Reviewing a two-helix minibinder against a Deinococcus endonuclease

The target is an endonuclease from Deinococcus, an enzyme that cuts nucleic acid strands; the chain used here may be only one domain of it. The binder is a 64-residue minibinder whose two helices lie against the target. Every structure and every ranking below comes from computation, and no experiment stands behind any of them.

Target sequence: MAISLHQVQRIKEAYAAGELDPGIAQSAGVSIATAKRYRQKLGLKTNSVTALRGEEGEQLVAEAARARGLSVVMRPTNNDKSDFVIQGQRVDVKATMQLADGSWRFRLPRERRSFYGGYTYPKDYAADCELVVLVALRAFGAPDFYLLPTHDLPLDVRIRAGGPYDVIRNDWSLLDMHLLALSA

The site is a mixed surface. A helix supplies P164, Y165, V167 and I168, a strand supplies L148 and P149, and the loops around them supply H151 to P154, R160, D171, S173, L174 and D176 to L179. Much of it is greasy, but R160 is positively charged, and D152, D171 and D176 are negatively charged.

Starting binder sequence: MKDSEFIEEHVADLQWLLRIYKSLLREAQASGNATDAEIQRLKDKVALIKRVLARVTRAVEAKQ

Predicted complex (target, then binder):
Amino acid sequence: MAISLHQVQRIKEAYAAGELDPGIAQSAGVSIATAKRYRQKLGLKTNSVTALRGEEGEQLVAEAARARGLSVVMRPTNNDKSDFVIQGQRVDVKATMQLADGSWRFRLPRERRSFYGGYTYPKDYAADCELVVLVALRAFGAPDFYLLPTHDLPLDVRIRAGGPYDVIRNDWSLLDMHLLALSA
Amino acid sequence: MKDSEFIEEHVADLQWLLRIYKSLLREAQASGNATDAEIQRLKDKVALIKRVLARVTRAVEAKQ
């Protein structure tokens, strides 16, 4: 559907103010679908922090692993996105931005919504991947990386400078070429 | 109050990390595939986690 120049300008202004597609739609007087379509036509990436952090986290992990000489491969799966594989091990990546109190919180949910039916079902990290890489993002400065085996993985991980996970901060040795694959 | 709950979570997290790294060390020593350097890195990590756990445990007890 064609929209007016005024509506296009309103989309640009709402996006620049940080609004998500529903808010852009309200500001410009268009449907959410139209707001999304025109945002994409304008080459504007969503302001959704969750979607951007997922992509950013994987890119950062790939860059960090390659800088250390590790192999990074995207491997196709049947109905899912490609597996993220480092040194032959399947890796899941979770990234979050530092909270106001200086910590990072990683929720490793038991349930996951079905792609097709809107249902949720438990996620079993040990069945899906051997490692989780937690990416602690900062507004200023380099991210930190925490490699966790998926066996007996806690459901909620909170990281703080000086906290218990400092002992593994930026320790990539679980992906070292000669270390054993993690198993039950 | 919230800080005391956070400190108690530190102990549980360190205990979990210690169990994981002890298991990795045991597997590396038994497999014959790990290099001496890889085994030493795991030994050093286990020792580090033990020291940090002891320090945090003493700090929790001192606040009782």

In the starting model, binder helix 1 lays F6, H10, D13, L14, W16, L17, I20 and Y21 along the target, with W16 covering L148, D152, L153 and P154. Helix 2 adds E38, K45, L48, I49 and V52, the last three all resting on target V167. This design is the first baseline, and each mutant is compared with the baseline of its moment.

The first mutant is L24M, on helix 1. The mutation is predicted to be harmless, with no real change in affinity, and the baseline stays as it is. L24 only grazes target L174 and L182; M24 rests on P149 and L174 instead. Both side chains are greasy and similar in size, which probably explains the tie.

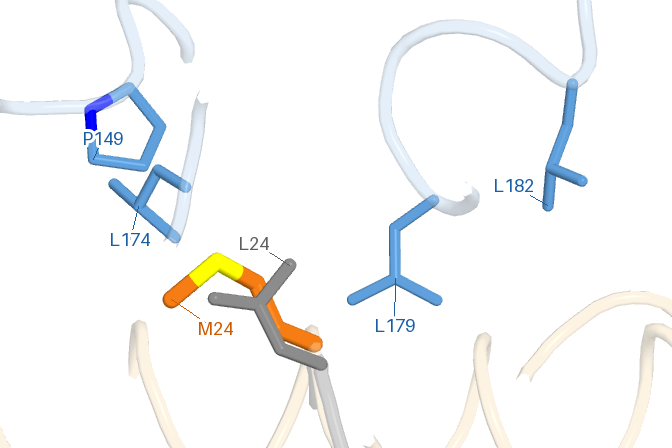
Binder L24M with the old side chain in gray, the new one in orange and target residues P149, L174, L179 and L182 in blue. In every panel, a dashed line is a polar contact in that particular model; the discussion ignores those that don't recur across predictions.

The next mutant joins W16F + K45Y, one mutation on each helix. Predicted affinity decreases sharply, and the baseline is kept. W16 packs against L148, D152, L153 and P154 and its side chain hydrogen-bonds to the backbone of D152, while K45 pairs with the acid D171 and hydrogen-bonds to the backbone of V167. The mutant has no clear predicted placement, so its new contacts can't be read. Phenylalanine is smaller and tyrosine carries no positive charge, so either loss may contribute; the pair can't be separated.

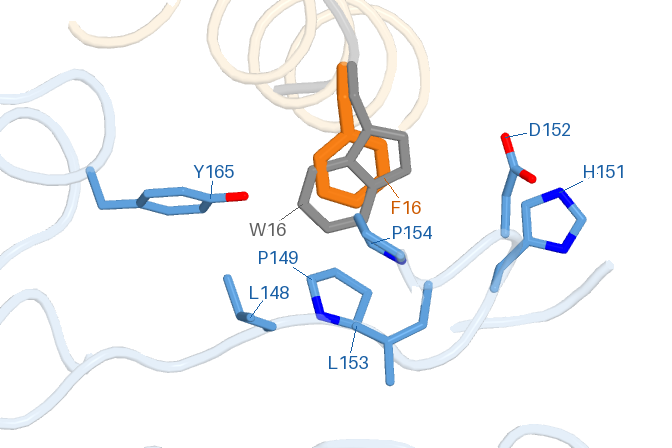
Binder W16F laid onto the earlier design's pose, near target residues L148, D152, L153 and P154.

R41Q changes a helix 2 residue at the edge of the site. The predicted effect is neutral, and the baseline does not move. R41 lies loosely near target S173 and D176, and Q41 makes only a light contact with M177. With so little contact on either side of the swap, there is probably little to gain or lose.

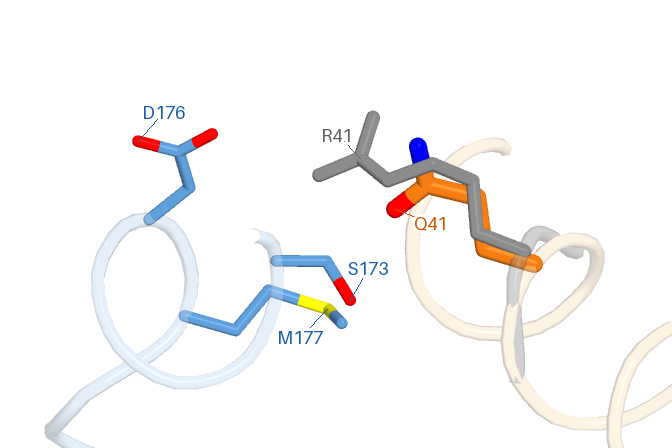
Binder R41Q beside target residues S173, D176 and M177.

D13Y puts a large aromatic ring in place of a small acid on helix 1. The mutation is predicted to be very harmful and is not kept. In the baseline, D13 packs on P164 and Y165 and hydrogen-bonds to Y165. The mutant has no clear predicted placement; the likely reason is bulk, since tyrosine is far larger than the residue that fits there.

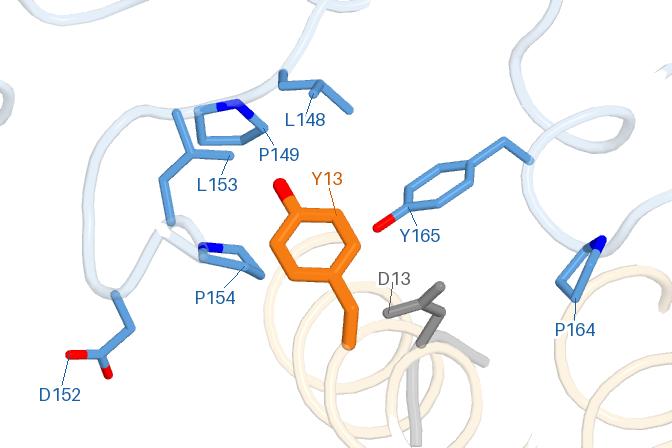
Binder D13Y at target residues P164 and Y165, with L148 to P154 nearby.

F6R, near the start of helix 1, replaces an aromatic ring with a positive charge. The modelled interaction gets stronger, and R6 is carried forward into a new baseline. The contacts don't explain this. F6 packs on target R158 and R160, whereas R6 sits close to R160 with the same charge, which ought to be mildly unfavourable.

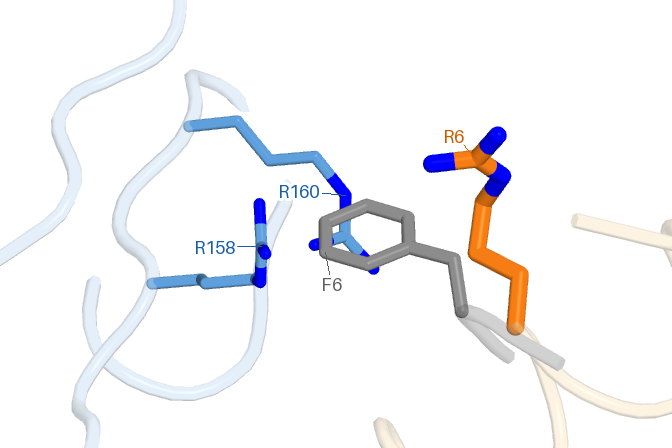
Binder F6R facing target residues R158 and R160.

L42D places an acid in the middle of helix 2. The modelled interaction gets much weaker, and L42 stays. L42 packs on target M177; D42 touches nothing steadily, and E38 loses M177 too. W16, L17 and Y21 pick up contacts with P149, I168 and L174, but these don't compensate. A charged side chain is probably a poor partner for greasy M177.

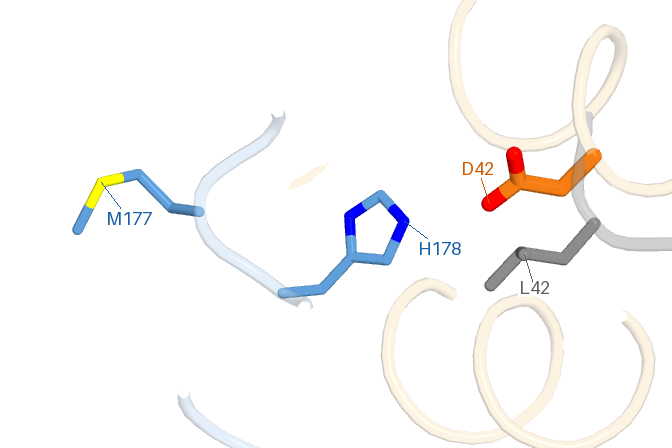
Binder L42D beside target residues M177 and H178.

R6E returns to position 6 and reverses its charge. Predicted affinity holds level, so R6 remains in the baseline. An acid might be expected to pair with R160, yet E6 makes no steady contact with the target. Since either charge ranks about equally here, the sign seems to matter little; a charged, polar residue may simply suit this edge better than phenylalanine.

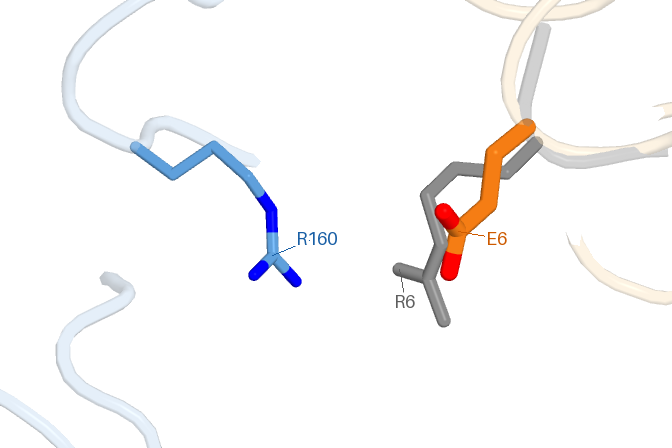
Binder R6E near target residue R160.

L17A trims a greasy side chain on helix 1 down to a single methyl group. The predicted effect is strongly negative, and L17 is retained. L17 packs on target Y165 in the baseline, while the mutant gives no placement that can be trusted. Alanine is probably too small to cover the surface that leucine fills.

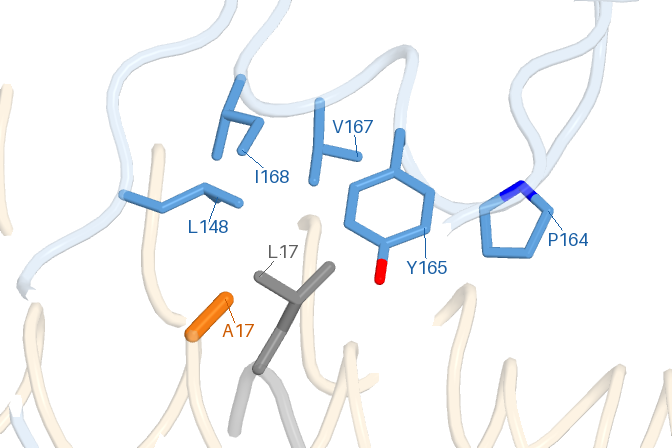
Binder L17A over target residues P164, Y165, V167 and I168.

H10D, one turn along helix 1 from position 6, exchanges a histidine for an acid. The mutation is predicted to be helpful, and D10 joins R6 in the new baseline. H10 packs on target G163 and P164; D10 keeps P164 and gains a salt bridge with R160. That pairing of opposite charges is the likely reason, and it outweighs a contact lost between V52 and V167.

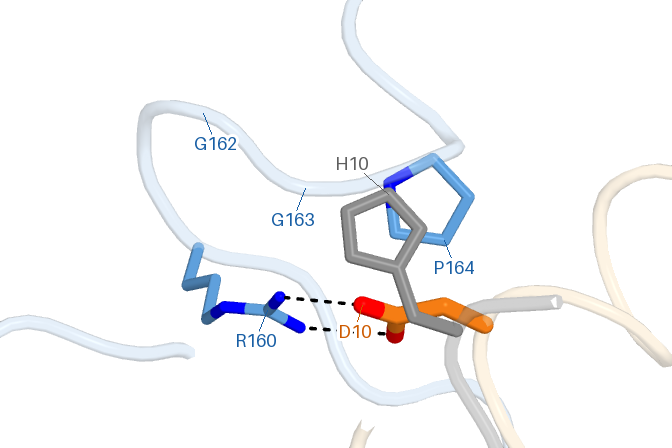
Binder H10D close to target residues R160, G162, G163 and P164.

E38D shortens an acid at the start of helix 2. The mutant ranks level with the baseline, which stands. E38 only brushes target D176 in this model, whereas D38 packs on M177 and its side chain hydrogen-bonds to the backbone of H178. A28 also reaches L179, and V52 regains V167. Why these extra contacts bring no predicted gain isn't clear from the model.

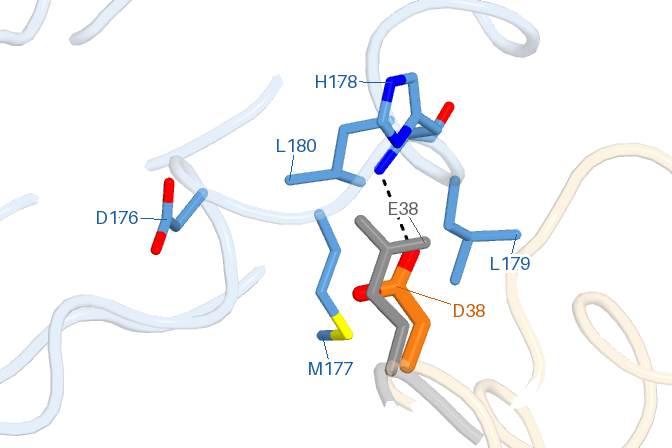
Binder E38D among target residues D176, M177, H178 and L179.

L24I revisits position 24 with a branched side chain. No change in affinity is predicted, and L24 stays. L24 packs on target L182 here; I24 has only loose contact with P149, L174 and L179, while its neighbour I20 gains H151. As with methionine, one greasy residue replaces another, and the position seems tolerant of that.

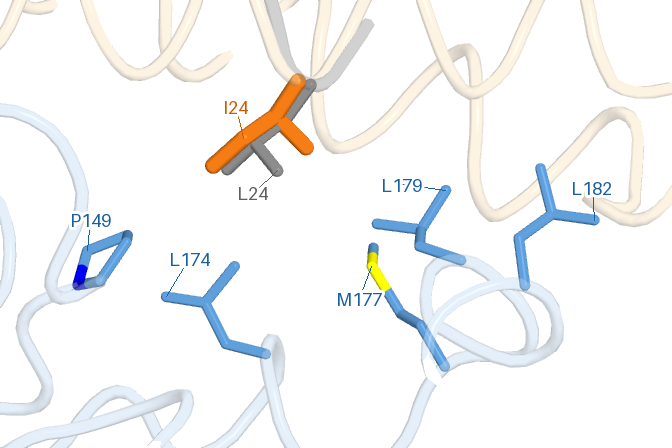
Binder L24I among target residues P149, L174, L179 and L182.

E38Y swaps the same helix 2 acid for an aromatic ring. This too is predicted to be harmless, and the baseline keeps E38. The light contact with target D176 gives way to packing on M177. The ring gains a greasy partner but gives up a charge, and the two may roughly cancel.

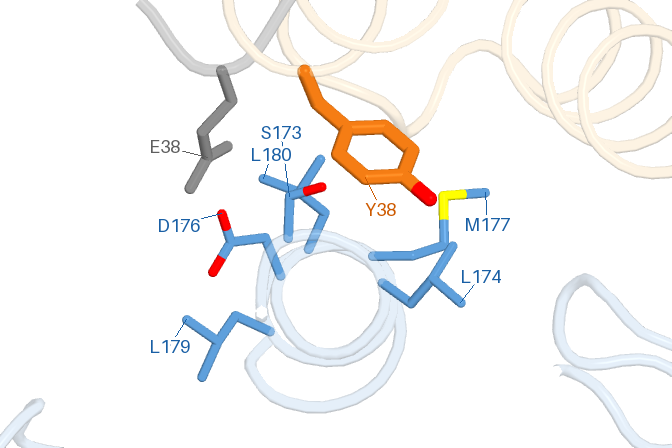
Binder E38Y near target residues D176 and M177.

The next mutant combines L17I + R41Y. Together they leave predicted affinity where it was, and neither is adopted. I17 keeps Y165 and adds V167, while Y41 hydrogen-bonds to D171 and packs on D171, S173 and M177. The binder also shifts in its pose: V52 gains V167, and L42 loses M177. Those new contacts may be offset by the loss at L42, though the pair doesn't show what each mutation does alone.

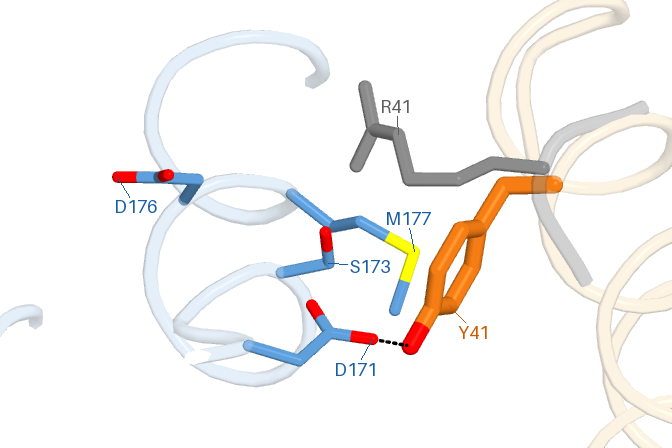
Binder R41Y at target residues D171, S173, D176 and M177.

L17P puts a proline inside helix 1. The mutation is predicted to be very harmful, and L17 stays in place. The baseline contact with Y165 is replaced by one with V167; W16 gains Y165 but loses D152, and L48 loses V167. Proline disrupts helices, so the damage probably reaches beyond this one side chain.

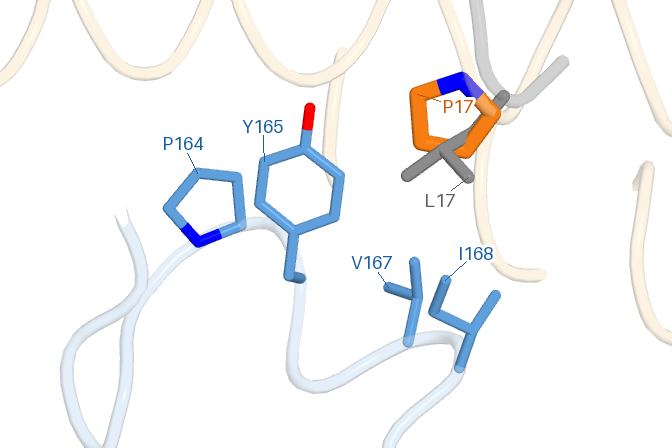
Binder L17P over target residues P164, Y165, V167 and I168.

A34I enlarges a small residue in the loop between the helices. Predicted affinity barely moves, and A34 is kept. A34 has no steady contact with the target, and I34 only skims H178 and L179. The added greasy surface seems to find too little to press against.

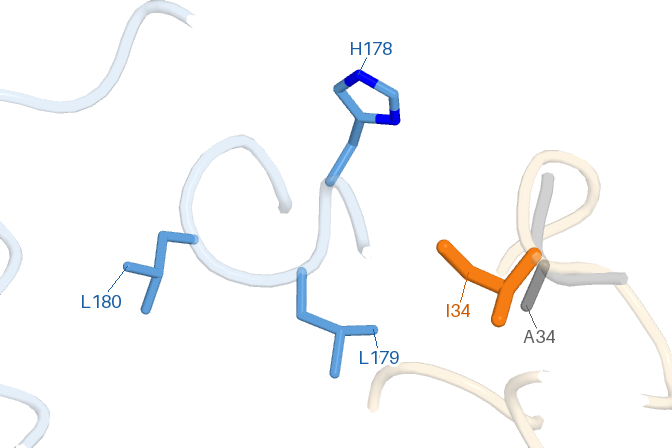
Binder A34I near target residues H178, L179 and L180.

D13T + V56A changes one residue on each helix. The pair is predicted to be helpful, and both mutations pass into the new baseline. T13 keeps the packing of D13 on P164 and Y165, and position 56 touches nothing before or after. Y21 and K45 gain packing on D171 and L24 gains S173, while W16 loses its hydrogen bond to the backbone of D152. Removing an acid that had no positive partner may help, but the gain belongs to the pair, since neither mutation is tested alone.

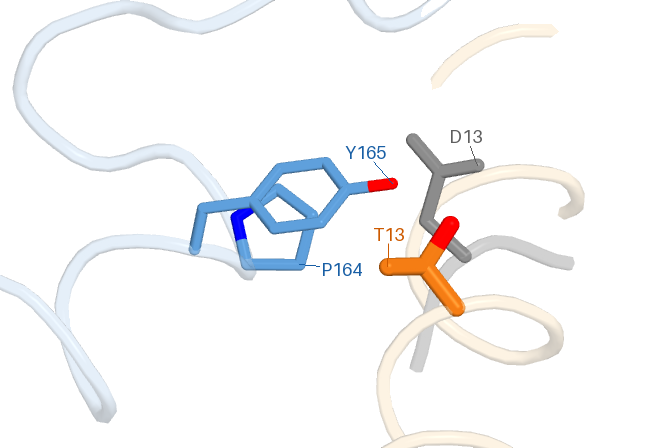
Binder D13T at target residues P164 and Y165.

A34Q + K45H alters the loop again, along with the helix 2 lysine. Predicted affinity is unchanged, and the baseline remains. Q34 packs on M177. H45 keeps its hydrogen bond to the backbone of V167 and its packing on D171, but the salt bridge to D171 is gone. Elsewhere Y21 gains a hydrogen bond to D171 and L24 gains L174, while E38 loses its hydrogen bond to H178 and L48 loses V167. The gains and losses may balance, but the two mutations can't be told apart.

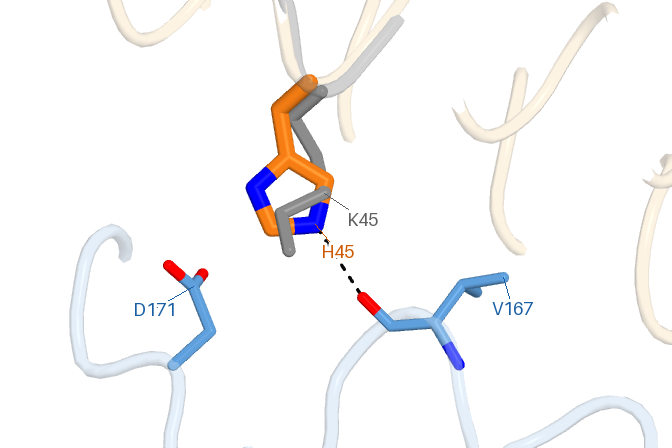
Binder K45H beside target residues V167 and D171.

I20L moves a branch point on a greasy helix 1 residue. The modelled interaction gets weaker, a plain drop though not a collapse, and I20 stays. Both side chains pack on target P149, but W16 loses D152, Y21 loses D171 and L24 loses S173. The two residues are equal in size and polarity, so the difference probably lies in shape, which affects how the neighbours settle.

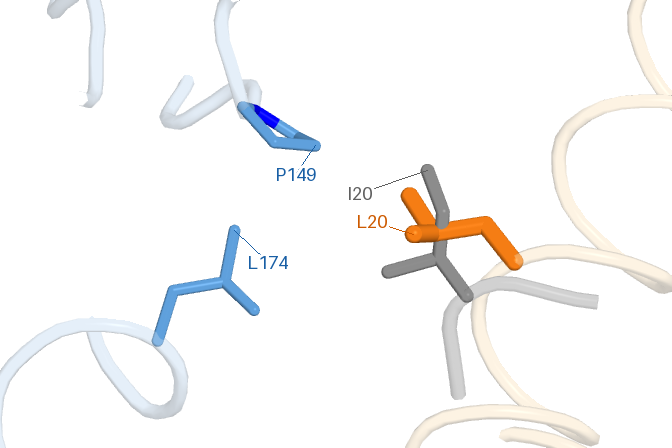
Binder I20L at target residues P149 and L174.

The best design overall is therefore the starting binder with F6R, H10D, D13T and V56A, and its predicted affinity is far above that of the start.

Final binder sequence: MKDSERIEEDVATLQWLLRIYKSLLREAQASGNATDAEIQRLKDKVALIKRVLARATRAVEAKQ

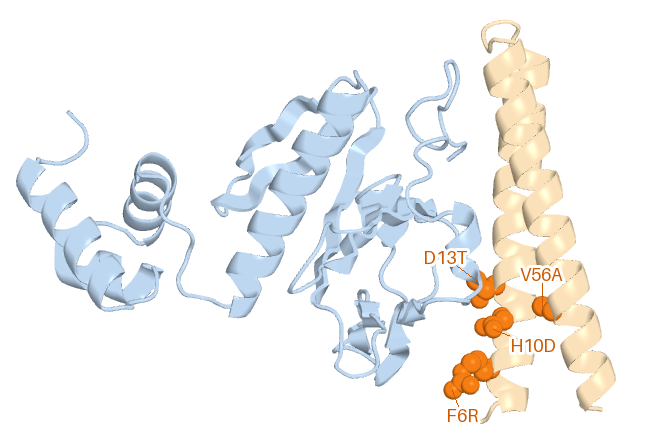
The whole final complex, with the target in pale blue, the binder in pale orange and the side chains that differ from the start as orange spheres.

What this target wants, as far as the predictions go, is a greasy core with well-placed charges around it. On helix 1, position 17 needs a greasy side chain large enough to cover Y165: alanine and proline both fail badly, while isoleucine is tolerated alongside R41Y. Position 20 favors isoleucine over leucine against P149. On helix 2, L42 should stay greasy to meet M177, and an acid there is to be avoided. L48, I49 and V52 gather on V167 but are never varied, so their importance is only inferred.

Around that core, position 10 favors an acid that can pair with R160. Position 6 favors a charged residue of either sign over phenylalanine. Position 13 should avoid a bulky ring; threonine looks suitable, though its benefit is tested only together with V56A. W16 and K45 are best left alone, with some doubt: changing both at once is very harmful in the model, yet histidine at 45 is tolerated alongside A34Q. Positions 24, 34, 38 and 41 accept every change tried, some of them only in pairs, so they offer freedom more than affinity. New contacts at these outer positions are not, by themselves, a sign of predicted improvement.